The target is a phytocyanin domain-containing protein from Solanaceae.

Target sequence: MAGCATNLMYLFLILGLAAPTLATEYMVGGSVGWSLDANLQLWLNGKTFKVGDVLVFNYDPKLCNLVQVDITGYSTCLPTNILYIDDSGKTTITLSKAGVFYYISSLSNTCLDGLKITITVL

Starting antibody Fv, with VH and VL each numbered sequentially: VH: EVQLVQSGAEVKKPGASVKVSCKASGYTFTKYAMHWVRQAPGQGLEWIGYILLIIDYTTYRRKFQGRVTMTADTSTSTVYMELSSLRSEDTAVYYCARNSSPTLLTSPFSYWGQGTLVTVSS VL: DVQVTQSPSSLSASVGDRVTITCRSSQSLLYKIGKDALSWYLHKPGKAPQLLIYEASTRASGVPDRFSGSGSGTDFTLTISSLQPEDFATYYCQQGYSVPYTFGQGTKVEIK

Predicted starting complex, target first:
């Protein structure tokens, strides 16, 4: 259970009003963030992603990272084809193409322990 | 100011190994992937593999799998490529190259070492 | 694996000529709208390859504007609008979409 800790007590502050005319910005994992403590399947429920939307991954970089992989990397947790990698603690991804995209944390056993997500973009 | 300086030319016999070095300066060494690319006489450019220091991960083109090893020494900011069981067709100029981006592995190779000629002859 | 194939393999041209080189990929290189993982390099004997174009159409820093790239998906073109003496070299396209990264076989541009 030594997943990423999140510093997300900042949650929310933005009332989210200004974004409706542009793109929707999603905090992946909600207030818990990108962490083994997040229920990512529950967080996905009811969300529809479209081109132009933005994903924000907040995490403790000492515990996890953000890696965009292909379906093989996702299912095996072996990042055999890395498109994007960041360990800064805050990763912002603009969804700029329709399709299915895969994100994992590659540090320690975090991916095998469930820190991974599939994002379908319409 | 980014510089990649490679070790000097090598002459080897078939069956031997060679270890080529690439000393990096002018950037945060551990944030970027380092690729190796070679060109045999009369041939085009051939990608060999990369080492991704941010997660200590290597990947190699299948034809080199089992014969090539890439390592790094962070105290000297140096990447090494060792190629074993040398054959005459391994005669080539070997280049190290760095992506332009630390995060996008799709980014181009914007910085190159000067090249190291490895000659394999009996 | 993603293959990229260049045409022609060689050409002869004079200073001032317009030169066009094509690169075709076995699958789409589009990784986001408006961005393809396709780069072009110039390579002269005894020197390291030099990046010319990335993302199919973006000129690298310091590259003269006579070099331009176009195309998307699977079909890409490098154009040199007015060939200069320093442009006689071998040109390579390279896909960065997926491992193993691959180069085209090269196009040698020779003086006529």
């Amino acid at each position: 259970m030594a997943g990423c800790a999140t510093n997300l007590m900042y949650l929310f502050l933005i009332l989210g009003l200004a974004a409706p005319t542009l793109a929707t910005e999603y905090m992946v994992g909600g207030s818990v963030g990108w962490s083994l403590d997040a229920n990512l399947q529950l967080w996905l429920n009811g969300k529809t992603f479209k081109v132009g939307d933005v994903l924000v991954f907040n995490y403790d970089p000492k515990l996890c990272n953000l890696v965009q992989v292909d379906i093989t990397g996702y299912s095996t947790c072996l990042p055999t084809n890395i498109l994007y990698i960041d360990d800064s603690g805050k990763t912002t991804i603009t969804l700029s193409k329709a399709g299915v995209f895969y994100y994992i944390s590659s540090l320690s056993n975090t991916c095998l322990d469930g820190l991974k997500i599939t994002i379908t973009v319409l | 100011e980014v510089q990649l300086v490679q070790s000097g030319a090598e002459v080897k016999k078939p069956g031997a190994s060679v270890k080529v070095s690439c000393k990096a300066s002018g950037y945060t060494f551990t944030k970027y992937a380092m690729h190796w690319v070679r060109q045999a006489p009369g041939q085009g450019l051939e990608w060999i593999g990369y080492i991704l220091l941010i997660i200590d991960y290597t990947t190699y083109r299948r034809k080199f799998q089992g014969r090539v090893t890439m390592t790094a020494d962070t105290s000297t900011s140096t990447v090494y490529m060792e190629l074993s069981s040398l054959r005459s067709e391994d005669t080539a100029v070997y280049y190290c190259a760095r992506n332009s981006s630390p995060t996008l592995l799709t980014s181009p190779f914007s910085y190159w070492g000067q090249g190291t000629l490895v000659t394999v002859s009996s | 694996d993603v293959q990229v194939t260049q045409s022609p393999s060689s050409l002869s041209a004079s200073v001032g000529d317009r030169v066009t080189i094509t690169c075709r990929s076995s699958q789409s290189l589009l990784y986001k709208i408006g961005k393809d993982a396709l780069s072009w390099y110039l390579h002269k004997p005894g020197k390291a390859p030099q990046l010319l174009i990335y993302e199919a159409s973006t000129r690298a820093s310091g590259v003269p504007d006579r070099f331009s790239g176009s195309g998307s998906g699977t079909d890409f073109t490098l154009t040199i609008s007015s060939l200069q003496p320093e442009d006689f070299a071998t040109y390579y396209c390279q896909q960065g979409y997926s491992v193993p990264y691959t180069f085209g076989q090269g196009t040698k541009v020779e003086i006529k």

All structures and binding outcomes here are computed predictions, and none has been measured.

Is the VH Y50L/VL Y97R design expected to keep, gain or lose binding?

Prediction: Likely to lose a great deal. VH Y50 in CDR-H2 only grazes target I82, and VL Y97 in CDR-L3 grazes target N81 and K97, yet the edited antibody cannot be placed reliably. Arginine near target K97 may be repelled, but neither edit is tested alone. The starting design remains the parent sequence.

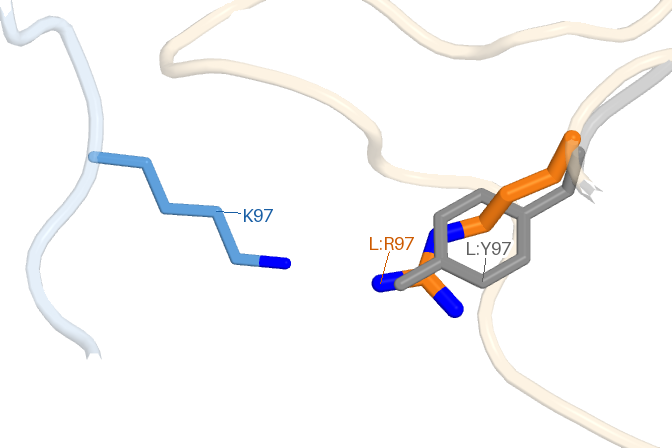
VL Y97R is overlaid on the parent pose near target K97, with the old side chain gray, the new one orange and the target blue. In every panel, a dashed line is a polar contact in that particular model; the text counts only contacts that most of the models share.

If we make VH I54V/VL Y101H, do we lose affinity?

Prediction: No, modelled affinity is about the same. In CDR-H2, the smaller valine rests against target I85 and D87 as isoleucine does. In CDR-L3, histidine gives up a faint contact with target I82, while VL Y97 gains one with target L83. The edits are not kept.

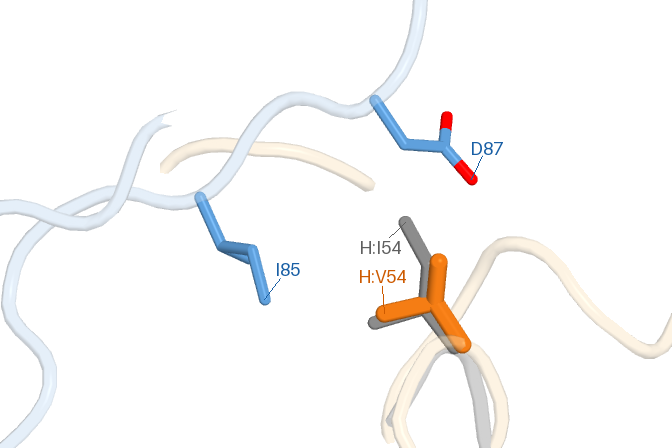
VH I54V is shown with target I85 and D87.

In brief, what is the expected effect of VH Y57F/L105V?

Prediction: Expected to diminish binding sharply, with no dependable pose. VH Y57 in CDR-H2 lies against target P79 and hydrogen bonds to its backbone, and phenylalanine lacks the hydroxyl for such a bond. VH L105 in CDR-H3 touches target I82 and pairs backbones with target L83, where shorter, beta-branched valine may fit poorly. Either edit could be responsible, and both are dropped.

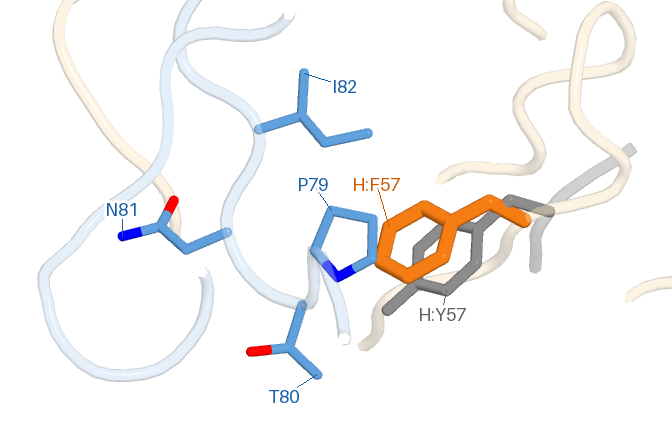
VH Y57F is shown with target P79, T80, N81 and I82.

Is VH L104R likely to make the binder stickier?

Prediction: No, likely far less sticky. This CDR-H3 leucine leans on target Y84, and with arginine no convincing complex emerges. A long, charged side chain presumably suits that spot less well than a compact hydrophobic one. Leucine stays.

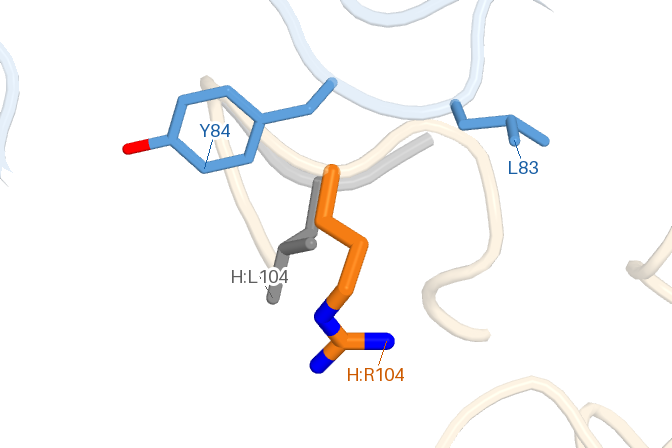
VH L104R is shown with target L83 and Y84.

Would you call VH T103W a gain or a loss for binding?

Prediction: Seemingly a large loss. VH T103 in CDR-H3 lies along the target strand at Y84, I85 and D86, sharing a backbone hydrogen bond with I85. The variant has no reliable pose, perhaps because tryptophan is too bulky for the backbones to meet. The parent sequence stands.

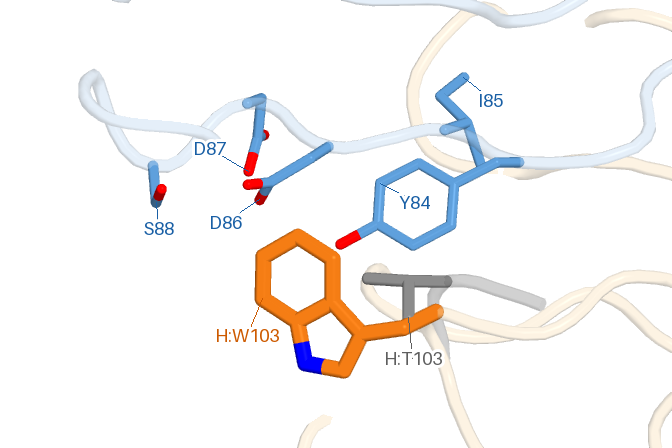
VH T103W is overlaid on the parent pose beside target Y84 through S88.

Should we expect VL K32E to keep, gain or lose binding?

Prediction: Likely to gain binding. This CDR-L1 position still touches target S96 and now also hydrogen bonds to it, although VL I33 loses its backbone bond to the same serine. The new bond may help, as may exchanging positive charge for negative near target K97. VL K32E enters the parent sequence.

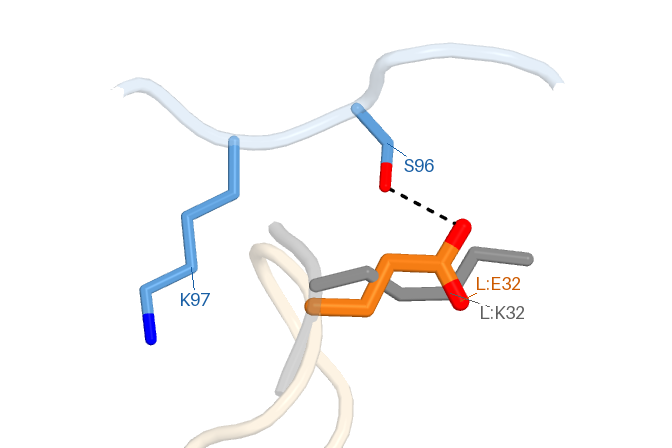
VL K32E is shown with target S96 and K97.

If we make VH I55L/VL S98T, does affinity fall?

Prediction: Yes, modelled affinity falls steeply. In CDR-H2, leucine retains isoleucine's contact with target I85. In CDR-L3, threonine turns a glancing contact with target N81 into a hydrogen bond. These contacts do not explain the loss, and neither edit is kept.

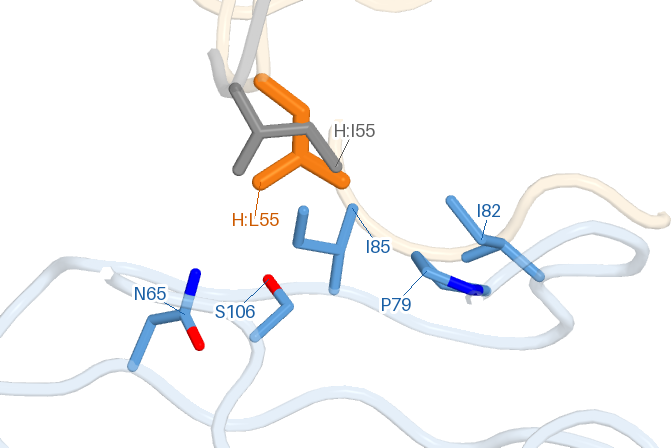
VH I55L is shown with target N65, P79, I82, I85 and S106.

What, should VH T103K do to binding?

Prediction: Expected to enhance it. Lysine preserves this CDR-H3 position's contacts with target Y84, I85 and D86, including the backbone bond, and adds a salt bridge to D86. Unlike tryptophan, it is slender and flexible, which probably lets it lie along the strand while delivering a complementary charge. VH T103K joins the parent sequence.

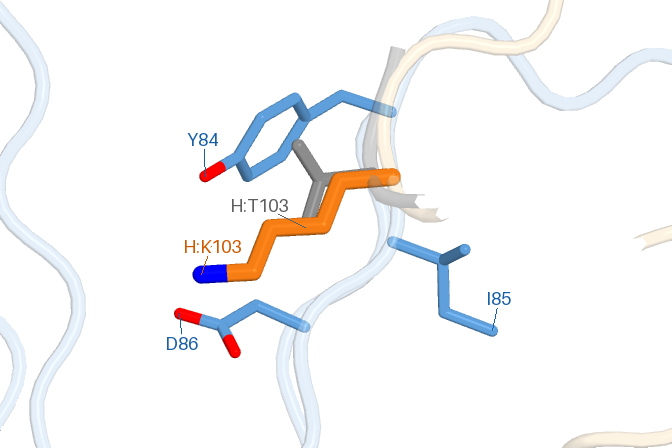
VH T103K is shown with target Y84, I85 and D86.

Would VH K103I make the binder stickier?

Prediction: No, likely much less sticky. Isoleucine holds on to target Y84 and I85 and keeps the backbone bond, but loses both packing and salt bridge with target D86. New contacts from VH I55 to target P79 and VH T106 to target L83 do not compensate. This supports the value of the charge pair, and lysine stays.

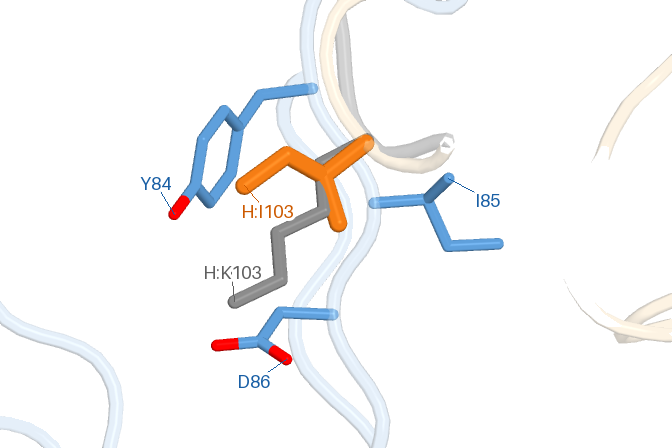
VH K103I is shown with target Y84, I85 and D86.

Is VL I33S a gain or a loss, in your view?

Prediction: Seemingly a loss. The CDR-L1 isoleucine rests against target K97, whereas serine only brushes target S96. VL E32 also loses its hydrogen bond to target S96, though VH Y57 gains contact with target I82. A small polar side chain may leave CDR-L1 poorly seated. The edit is discarded.

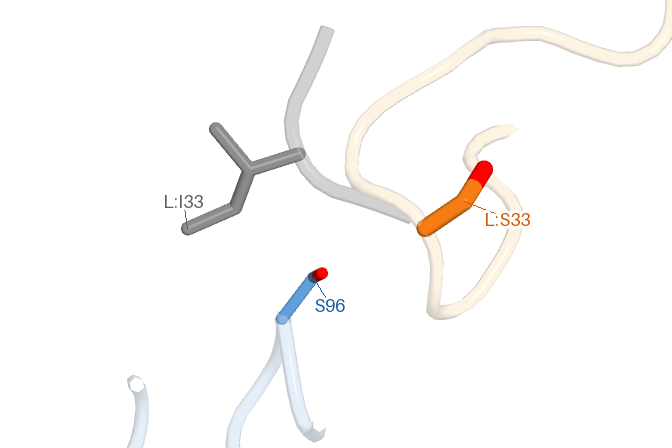
VL I33S is shown near target S96, with the parent overlaid on the new pose.

Is VH I54R/VL I33A expected to keep, gain or lose binding?

Prediction: Likely to gain binding. In CDR-H2, arginine maintains contact with target I85 and forms a salt bridge with target D87. In CDR-L1, alanine trades contact with target K97 for packing and a backbone hydrogen bond at target S96, while VL E32 loses its bond there. The salt bridge is a plausible contributor, but the two effects cannot be separated. Both edits enter the parent sequence.

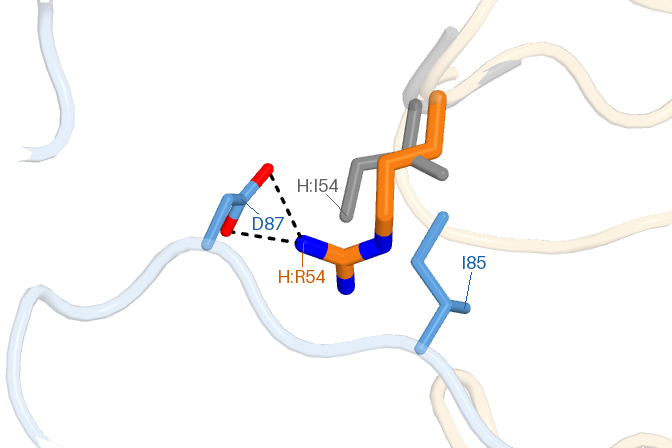
VH I54R is shown with target I85 and D87.

Do we lose affinity by making VL L30F?

Prediction: Yes, modelled affinity falls. This CDR-L1 position keeps its backbone hydrogen bond to target K97, and phenylalanine adds packing against that lysine. The contacts offer no clear reason for the decline. Leucine is retained.

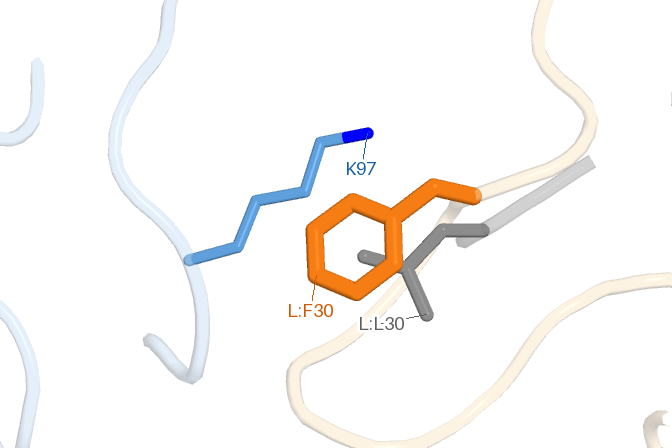
VL L30F is shown with target K97.

Briefly, what effect do you expect from VH I55L/Y57R?

Prediction: Expected to diminish binding. Both CDR-H2 positions keep their partners: leucine touches target I85, while arginine lies against target P79, bonds to its backbone and also reaches target T80. No lost contact accounts for the result. VH I55L has now appeared in two poorer designs, though never alone. The parent sequence is unchanged.

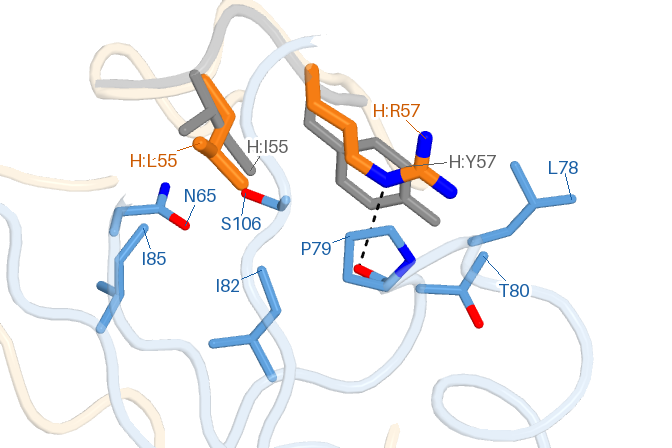
VH I55L/Y57R is shown with target residues including P79, T80, I82 and I85.

Is VL A33S likely to make the antibody stickier?

Prediction: No, likely far less sticky. Alanine's packing and backbone bond at target S96 give way to a marginal touch, while VL E32 picks up contact with target F101. Serine has now fared worse than both isoleucine and alanine, suggesting that this CDR-L1 position prefers a nonpolar side chain. Alanine stays.

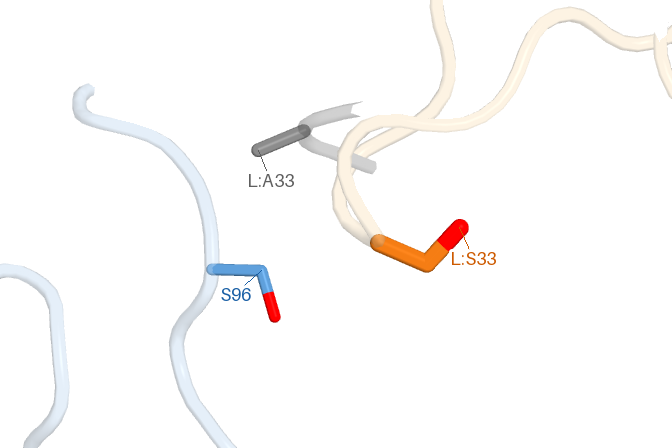
VL A33S is shown near target S96, with the parent overlaid on the new pose.

Would you judge VH R54N/L105V a gain or a loss?

Prediction: Seemingly a large loss, with no trustworthy pose. Neutral asparagine in CDR-H2 cannot form a salt bridge with target D87, and valine in CDR-H3 may disturb the fit at target I82 and L83. Both designs carrying VH L105V lack a settled pose, but each has a second edit that could be responsible. Neither edit is kept.

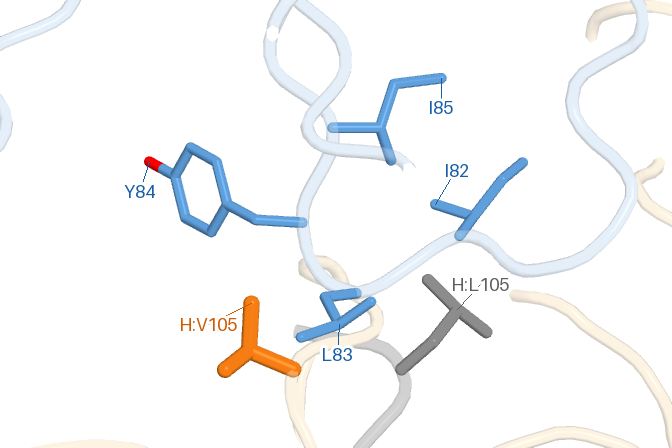
VH L105V is overlaid on the parent pose beside target I82, L83, Y84 and I85.

The best design overall carries VH I54R/T103K and VL K32E/I33A. It is predicted to bind far better than the start, with a confidently modelled interface.

Final sequence: VH: EVQLVQSGAEVKKPGASVKVSCKASGYTFTKYAMHWVRQAPGQGLEWIGYILLRIDYTTYRRKFQGRVTMTADTSTSTVYMELSSLRSEDTAVYYCARNSSPKLLTSPFSYWGQGTLVTVSS VL: DVQVTQSPSSLSASVGDRVTITCRSSQSLLYEAGKDALSWYLHKPGKAPQLLIYEASTRASGVPDRFSGSGSGTDFTLTISSLQPEDFATYYCQQGYSVPYTFGQGTKVEIK

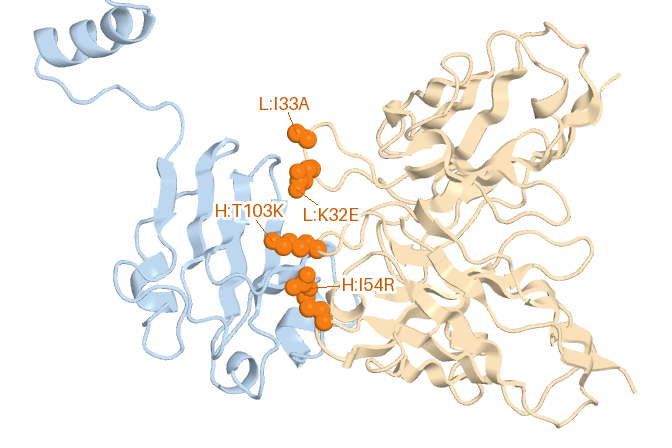
The final complex is shown with the target pale blue, the binder pale orange and the side chains that differ from the start as orange spheres.

What, then, does this target want from a binder? The predictions favor a CDR-H3 that pairs backbones with the target strand, VH 103 with target I85 and VH 105 with target L83. They favor long, positive side chains facing the nearby acids: VH K103 for target D86 and, less certainly, VH R54 for target D87. Around these, they favor retaining VH I55 against target I85, VH Y57 against target P79, and VH L105 against target I82.

On VL, the predictions favor glutamate at 32 and a nonpolar residue such as alanine at 33 near target S96, with VL L30 and V99 offering backbone bonds to target K97 and N81, respectively. They disfavor tryptophan or isoleucine at VH 103, arginine at VH 104, serine at VL 33 and phenylalanine at VL 30. Even the conservative VH I55L and L105V deserve caution, although that evidence comes only from paired edits.